# Mutating a minibinder against a grass gamma-glutamylcyclotransferase

The target, a putative gamma-glutamylcyclotransferase from Poaceae: MAMTPPPPAPAAATGPHNVFVYGSLMADEVVRAILNRVPPAVPAILPDYHRFSIKGRIYPAILPVQSKRVAGLVITGVTEEELQVLDAFEDVEYTRTRVEVSLTDSSEKMLADAYVWSDAEDPDLYGEWDFEEWKKLHKKDFLAMTNGFMHEREQPESKTRVETYQSFMQQREQPTPGGQLDG

The starting 67-residue minibinder: SLMREMFKLLREAFEKGYFEIYSKVRELLKEARAIRDRNGGFSEEDLKELSKKKEKLKEMIKEKDNQ

Structure prediction before any mutation:
């Protein structure tokens, strides 16, 4: 009578998936560039994590830090196929990690996947990454680079996201990174 | 740990613009992650083989530094 929507026999679940995003994926334009749609999203807080800036990058990283919190969004209804696209986009620099977040509107707890920085002792992590600053200074360039990456992904011998962005940045004028002062 | 050292090499290759080496370190990280996830860790033989590959990539970076 009642049907259970089981995850598939493979190690990965079939979905739907909840994904907590805290950086560029909080911008609908970026999500659309990567997934070709904008799934529903709700505000959420990830406790005991901190959102760092990364030297030489315009996107952030999170790592566990006791008593810190990260404000972001939970994207809901993400399919298994879409999750695999996100895994490829985040590549080896991030590790997909199951976390528990609190929904801002309801205080309800929810399990979600988050992309946590893979190198917990990375000395290049610093400060606190600011989404409003990123939207003002970096969003258009980031979106252009992301669109280029998604297009090239369909080609033989495609570059990774990091390689694509570095090539793109070398061909363009860039704002001075916010790391001019000792961090 | 072995994974941390590989990420250090990945970061170094990126910062120096050595993108062929970056790609090779990336592939080694994917291999190591797959082994760890499949087996729940690394065997002594896994560590030996992965460390050997890592040291070769480290030497490639040093050689490129001297050019």

The site is mostly loops and largely acidic. One target loop carries Asp91, Val92 and Glu93, and another runs from Ser118 to Asp124. Lys55 and Arg57 add positive charge, while Thr160 leads into a helix bearing Val162, Glu163 and Gln166. The binder meets this surface with its first two helices.

Every structure here, and every gain, loss or tie, is a computational estimate rather than a measurement. Each design mutates the best one so far, the incumbent, and is compared with it.

## L10A

What happens when Leu10, on binder helix 1, shrinks to alanine?

Prediction: Computed binding goes down. Leu10 only grazes the target's Val92, yet the alanine design cannot be placed reliably. So light a contact hardly explains the loss; the leucine may also support the binder's own fold.

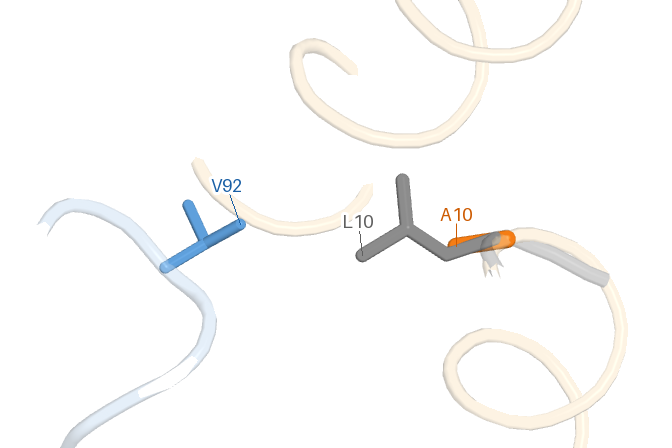
L10A overlaid on the incumbent's pose near Val92, with the old side chain gray, the new one orange and target residues blue. In every panel, a dashed line is a polar contact in that particular model; the text counts only contacts that most of the models share.

## E15V and R26Y

What if Glu15 on helix 1 becomes valine and Arg26 on helix 2 becomes tyrosine?

Prediction: The pair is expected to reduce affinity, and its pose is uncertain. Valine removes a negative charge near the target's Asp124. However, Arg26 lies against the target's Asp91, Val92 and Thr160 and forms a salt bridge with Asp91, which tyrosine cannot reproduce. That may be the larger effect.

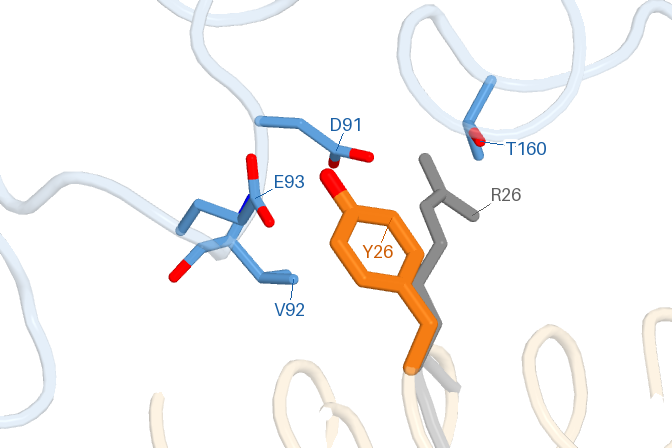
R26Y overlaid on the incumbent's pose, with target Asp91, Val92, Glu93 and Thr160.

## Y22I

How does isoleucine compare with Tyr22 on helix 2?

Prediction: It is inferior by the score. Tyr22 rests against Val162 and Glu163 on the target helix, and no dependable pose emerges without it. A shorter, branched side chain probably covers this surface less well than a flat ring.

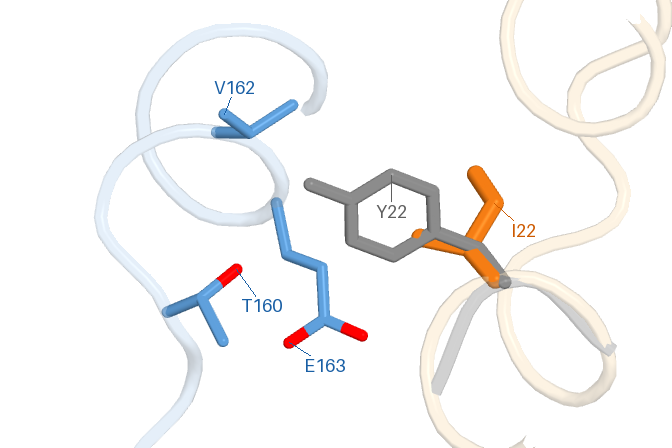
Y22I overlaid on the incumbent's pose, with target Thr160, Val162 and Glu163.

## F14L

What does trading Phe14 for leucine do on helix 1?

Prediction: Computed binding goes up. Phe14 touches the target's Arg57, Val162 and Gln166, while leucine keeps Val162 and Gln166 and leaves Arg57. A smaller hydrophobic group may sit more comfortably here. F14L joins the incumbent.

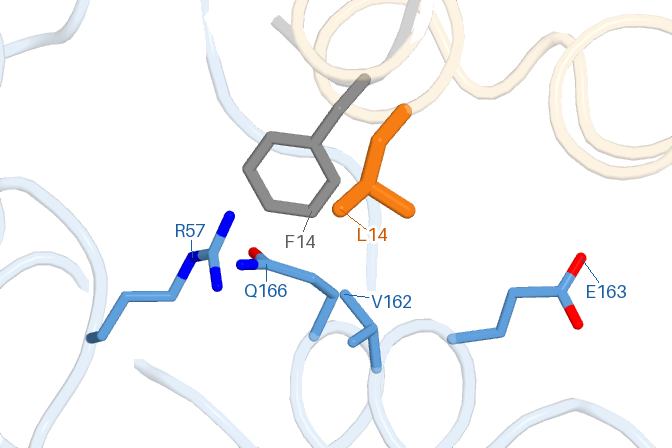
F14L with target Arg57, Val162, Glu163 and Gln166.

## R11H

How does histidine fare in place of Arg11 on helix 1?

Prediction: The result is a predicted loss. In the incumbent, Arg11 forms a salt bridge with the target's Asp124, whereas histidine hydrogen-bonds to the target's Glu93. The binder's Glu15 no longer crowds Asp124, but this apparently does not repay the missing charge pair.

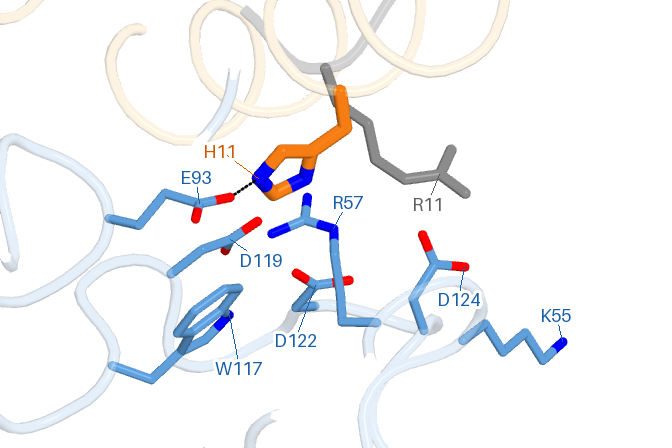
R11H among target residues including Glu93, Asp119 and Asp124.

## E15N and R26Y

What if R26Y is paired with asparagine at position 15?

Prediction: Computed binding falls sharply, and the binder has no trustworthy pose. Once more, the repulsion from the target's Asp124 is removed along with the salt bridge to its Asp91. Tyr26 is the common suspect, though it is not tested alone.

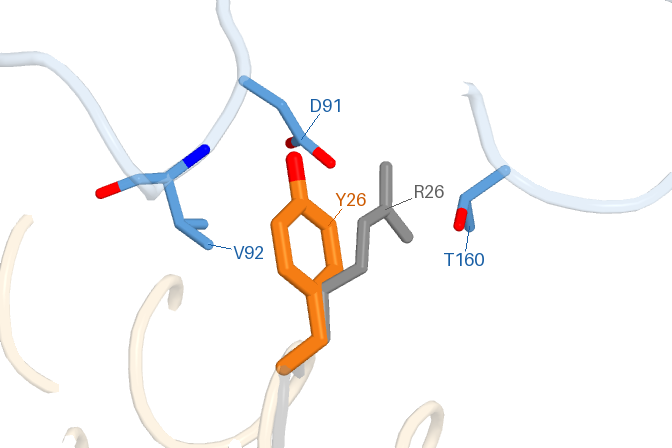
R26Y overlaid on the incumbent's pose, with target Asp91, Val92 and Thr160.

## L10Y and S23H

What do tyrosine at position 10 and histidine at position 23, on helix 2, bring?

Prediction: They give a large predicted gain. Where Leu10 merely brushes the target's Val92, tyrosine lies against Val92 and Glu93. Ser23 has no lasting target contact, but histidine reaches the target's Glu163, packing and hydrogen-bonding there. The binder's Arg11 also finds the backbone of target Lys55.

Both rings combine a broad surface with a hydrogen-bond donor, which plausibly suits these acidic patches. The credit cannot be divided, and both mutations are carried forward.

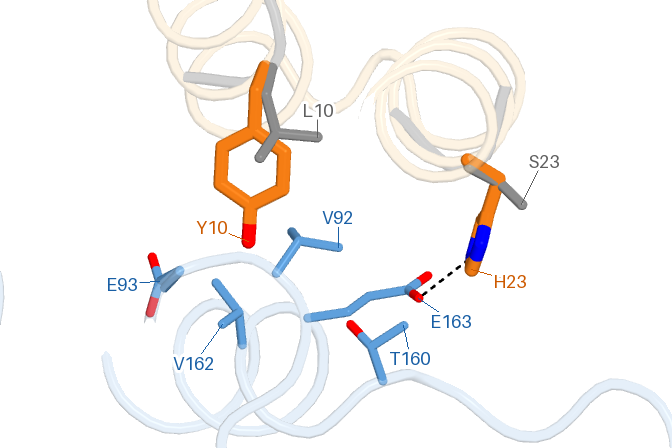
L10Y and S23H with target Val92, Glu93, Thr160, Val162 and Glu163.

## R4F and R26Y

What follows when Arg4, on helix 1, and Arg26 both turn aromatic?

Prediction: This design is far inferior by the score, with no reliable pose. Arg4 pairs with the target's Asp119 and rests on Glu121, while Arg26 pairs with its Asp91. Neutral rings cannot form these salt bridges, so both helices probably lose an anchor.

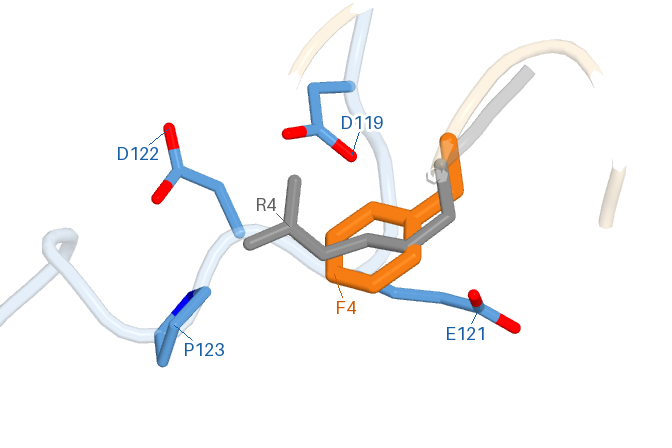
R4F overlaid on the incumbent's pose, with target Asp119, Glu121, Asp122 and Pro123.

## R26H

What does histidine alone do at position 26?

Prediction: It is expected to reduce affinity. His26 still touches the target's Asp91, Val92 and Thr160, but the salt bridge to Asp91 becomes a hydrogen bond. Contacts along binder helix 1 shift too. With the local packing preserved, the charge seems to matter.

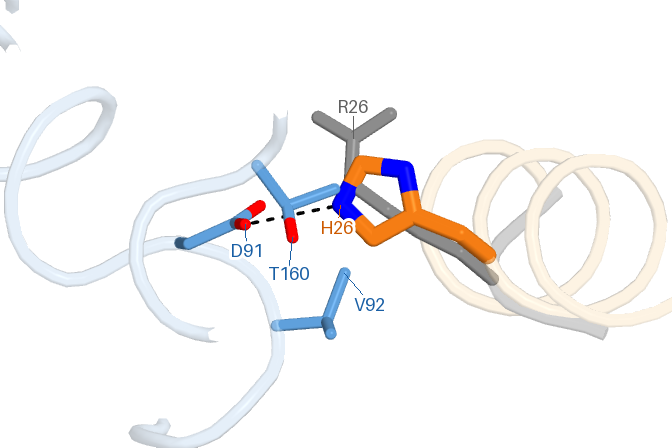
R26H with target Asp91, Val92 and Thr160.

## F7Y and Y22G

What if Phe7 on helix 1 gains a hydroxyl while Tyr22 becomes glycine?

Prediction: Computed binding drops steeply. Tyr7 keeps phenylalanine's contacts with the target's Val92, Ser118 and Asp119, and adds a hydrogen bond to the Val92 backbone. Gly22 gives up tyrosine's packing against target Thr160 and Glu163 and its hydrogen bond to Thr160. Glycine also tends to destabilize helices, making it the likelier cause.

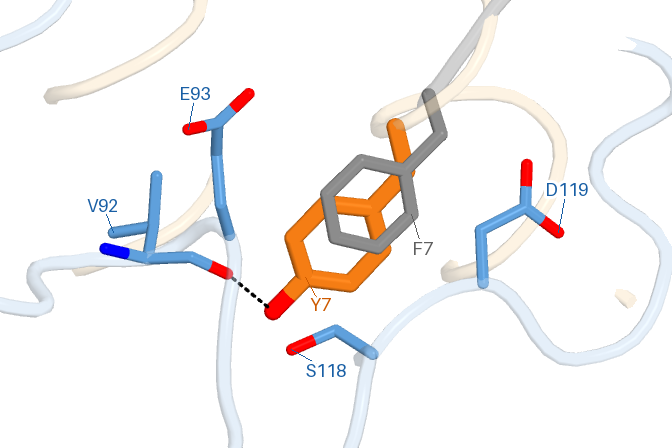
F7Y with target Val92, Glu93, Ser118 and Asp119.

## L14Q and H23F

How does the binder respond to a polar residue at 14 and a nonpolar one at 23?

Prediction: The predicted loss is large, and the pose is doubtful. Leu14 covers the target's Val162 and Gln166, a role glutamine may fill poorly. Phenylalanine cannot make the hydrogen bond between His23 and the target's Glu163. Either change could be responsible.

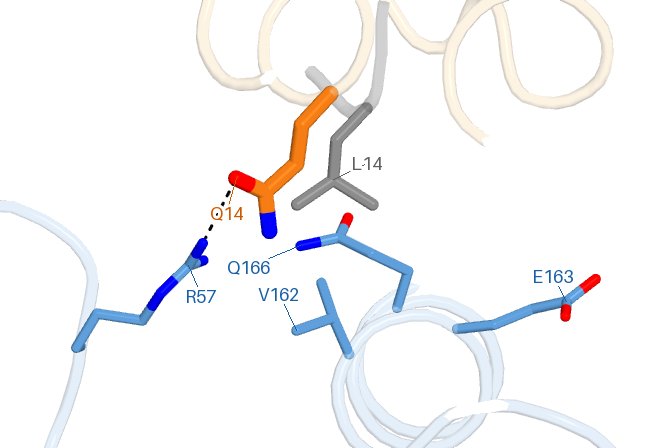
L14Q with target Arg57, Val162, Glu163 and Gln166.

## F7D and E15N

What happens with aspartate at position 7 and asparagine at 15?

Prediction: The pair is expected to reduce affinity greatly. Asp7 loses the ring's contacts with the target's Val92 and Ser118 and puts a negative charge beside its Asp119. Position 15 only skims the target before and after, so lost packing and repulsion at 7 are the more plausible explanation.

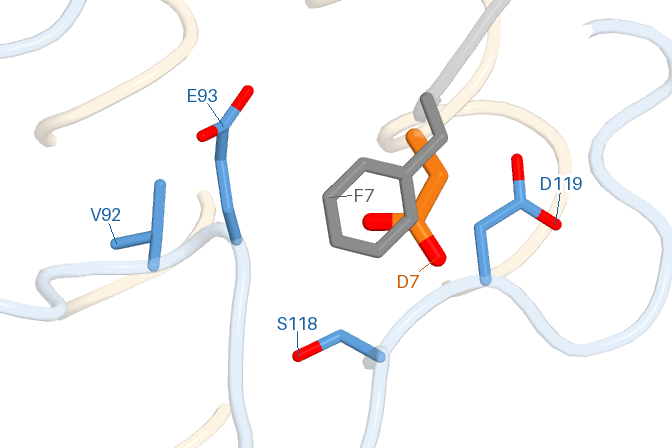
F7D with target Val92, Glu93, Ser118 and Asp119.

## R26M

How does methionine, long but uncharged, compare with Arg26?

Prediction: Computed binding goes down a long way. Met26 still lies against the target's Val92 and Thr160 but loses Asp91 altogether. Histidine, which keeps a hydrogen bond there, costs less. Together they suggest that this aspartate needs a polar partner, preferably a positive one.

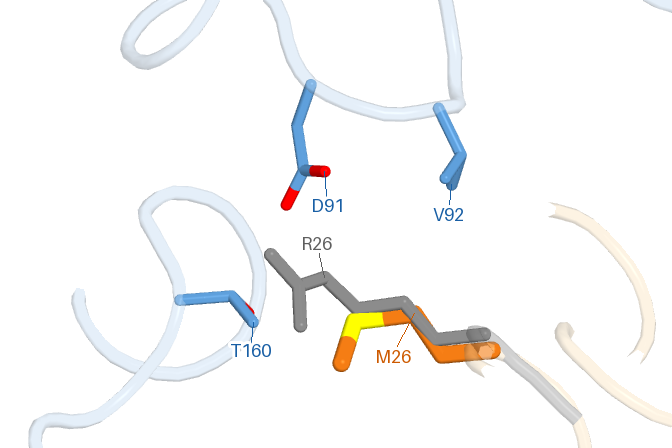
R26M with target Asp91, Val92 and Thr160.

## Y22F and R33Q

What if, on helix 2, Tyr22 loses its hydroxyl and Arg33 becomes glutamine?

Prediction: The design is superior by the score. Phe22 gives up the hydrogen bond to the target's Thr160 but packs against Val162 as well as Thr160 and Glu163. Arg33 hydrogen-bonds to the target backbone at Val92 and Tyr94. Glutamine keeps the Val92 bond, nestles against that residue and bonds to Ser118 in place of Tyr94.

Closer packing at either position could explain the predicted gain. Both mutations enter the incumbent.

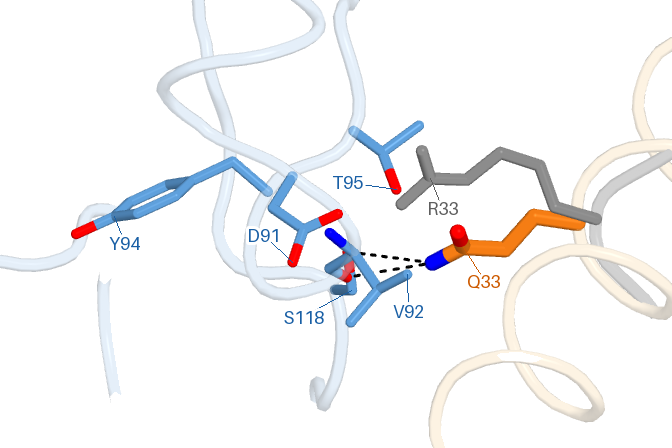
R33Q with target Asp91, Val92, Tyr94, Thr95 and Ser118.

## R4S and L29F

What comes of shortening Arg4 to serine and enlarging Leu29, on helix 2, to phenylalanine?

Prediction: This is a large predicted loss. Ser4 hydrogen-bonds to the target's Asp119 and Glu121 but lacks arginine's packing and its salt bridge to Asp119. Phe29 touches the target's Val92 as leucine does, while the binder's Phe7 slips off that valine. Lost charge and crowding may both contribute.

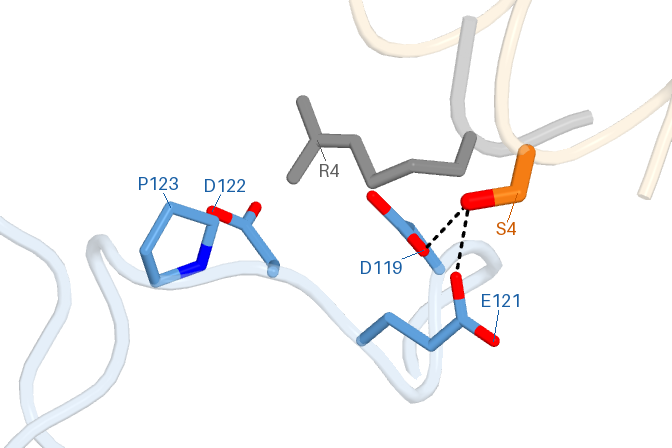
R4S with target Asp119, Glu121, Asp122 and Pro123.

## L14N and H23N

How does asparagine do at both 14 and 23?

Prediction: Computed binding is much lower. Leu14 packs against the target's Val162, Glu163 and Gln166, whereas asparagine offers only a hydrogen bond to Gln166. Asn23 loses histidine's hydrogen bond to target Glu163 and scarcely reaches it. Short polar side chains seem to leave the target helix poorly covered.

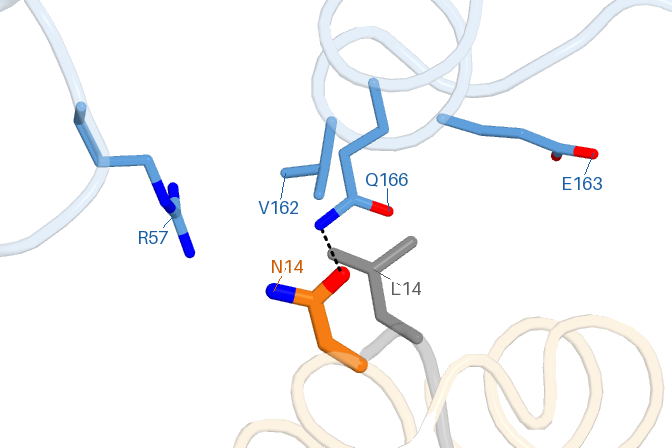
L14N with target Arg57, Val162, Glu163 and Gln166.

## F7Y and E15N

What does F7Y do when its partner is E15N?

Prediction: The pair is expected to reduce affinity. Tyr7 retains the ring's packing and adds hydrogen bonds to the target's Ser118 and Val92 backbone. Asn15, like glutamate, only grazes target Gln166. These contacts do not explain the loss, although the binder's Arg4 and Arg11 also change partners. Extra hydrogen bonds are no guarantee of a predicted gain.

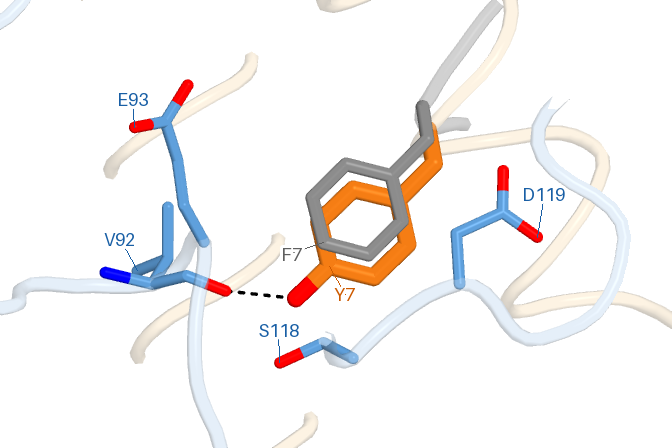
F7Y beside target Val92, Glu93, Ser118 and Asp119.

## Y10E and F22H

What if Tyr10 becomes glutamate and Phe22 becomes histidine?

Prediction: The design is inferior by the score. Glu10 abandons tyrosine's packing on the target's Val92 and Glu93 and its hydrogen bond to Glu93, just brushing Val162. His22 hydrogen-bonds to target Thr160 but no longer covers Val162 or Glu163. Reduced packing at both positions is a plausible cause.

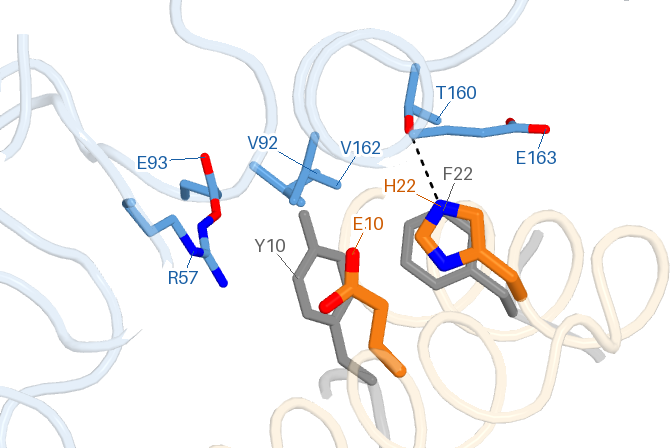
Y10E and F22H with target Arg57, Val92, Glu93, Thr160, Val162 and Glu163.

## The final design: L10Y, F14L, Y22F, S23H and R33Q

The best design overall is far superior to the start by the score, and its interface is modelled with confidence.

Its sequence: SLMREMFKLYREALEKGYFEIFHKVRELLKEAQAIRDRNGGFSEEDLKELSKKKEKLKEMIKEKDNQ

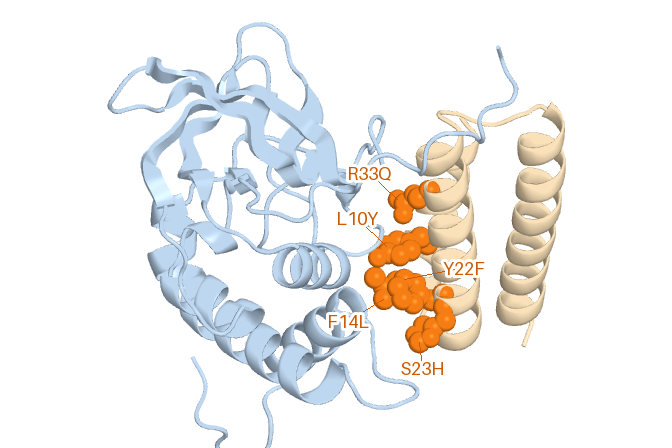
The final complex, with the target pale blue, the binder pale orange and the mutated side chains as orange spheres.

## What this target wants

The predictions favor arginines facing the acidic loops: binder Arg26 with target Asp91, Arg11 with Asp124, and Arg4 with Asp119. Single mutations support the first two, while the evidence for Arg4 comes from paired changes.

Around the target's Val92, they favor close packing from binder Phe7, Tyr10, Leu29 and Gln33, with Tyr10 bonding to Glu93 and Gln33 to Ser118 and the Val92 backbone. Against the target helix, they favor leucine at binder position 14, a large aromatic ring at 22 and a histidine at 23 that reaches Glu163. Tyr10 and His23 arrive together, as do Phe22 and Gln33, so their individual worth is unknown.

The modelled losses argue against neutralizing the arginines, placing acids at 7 or 10, making 14 polar or removing the ring at 22. No design that mutates Glu15 comes out ahead, though it is never changed alone.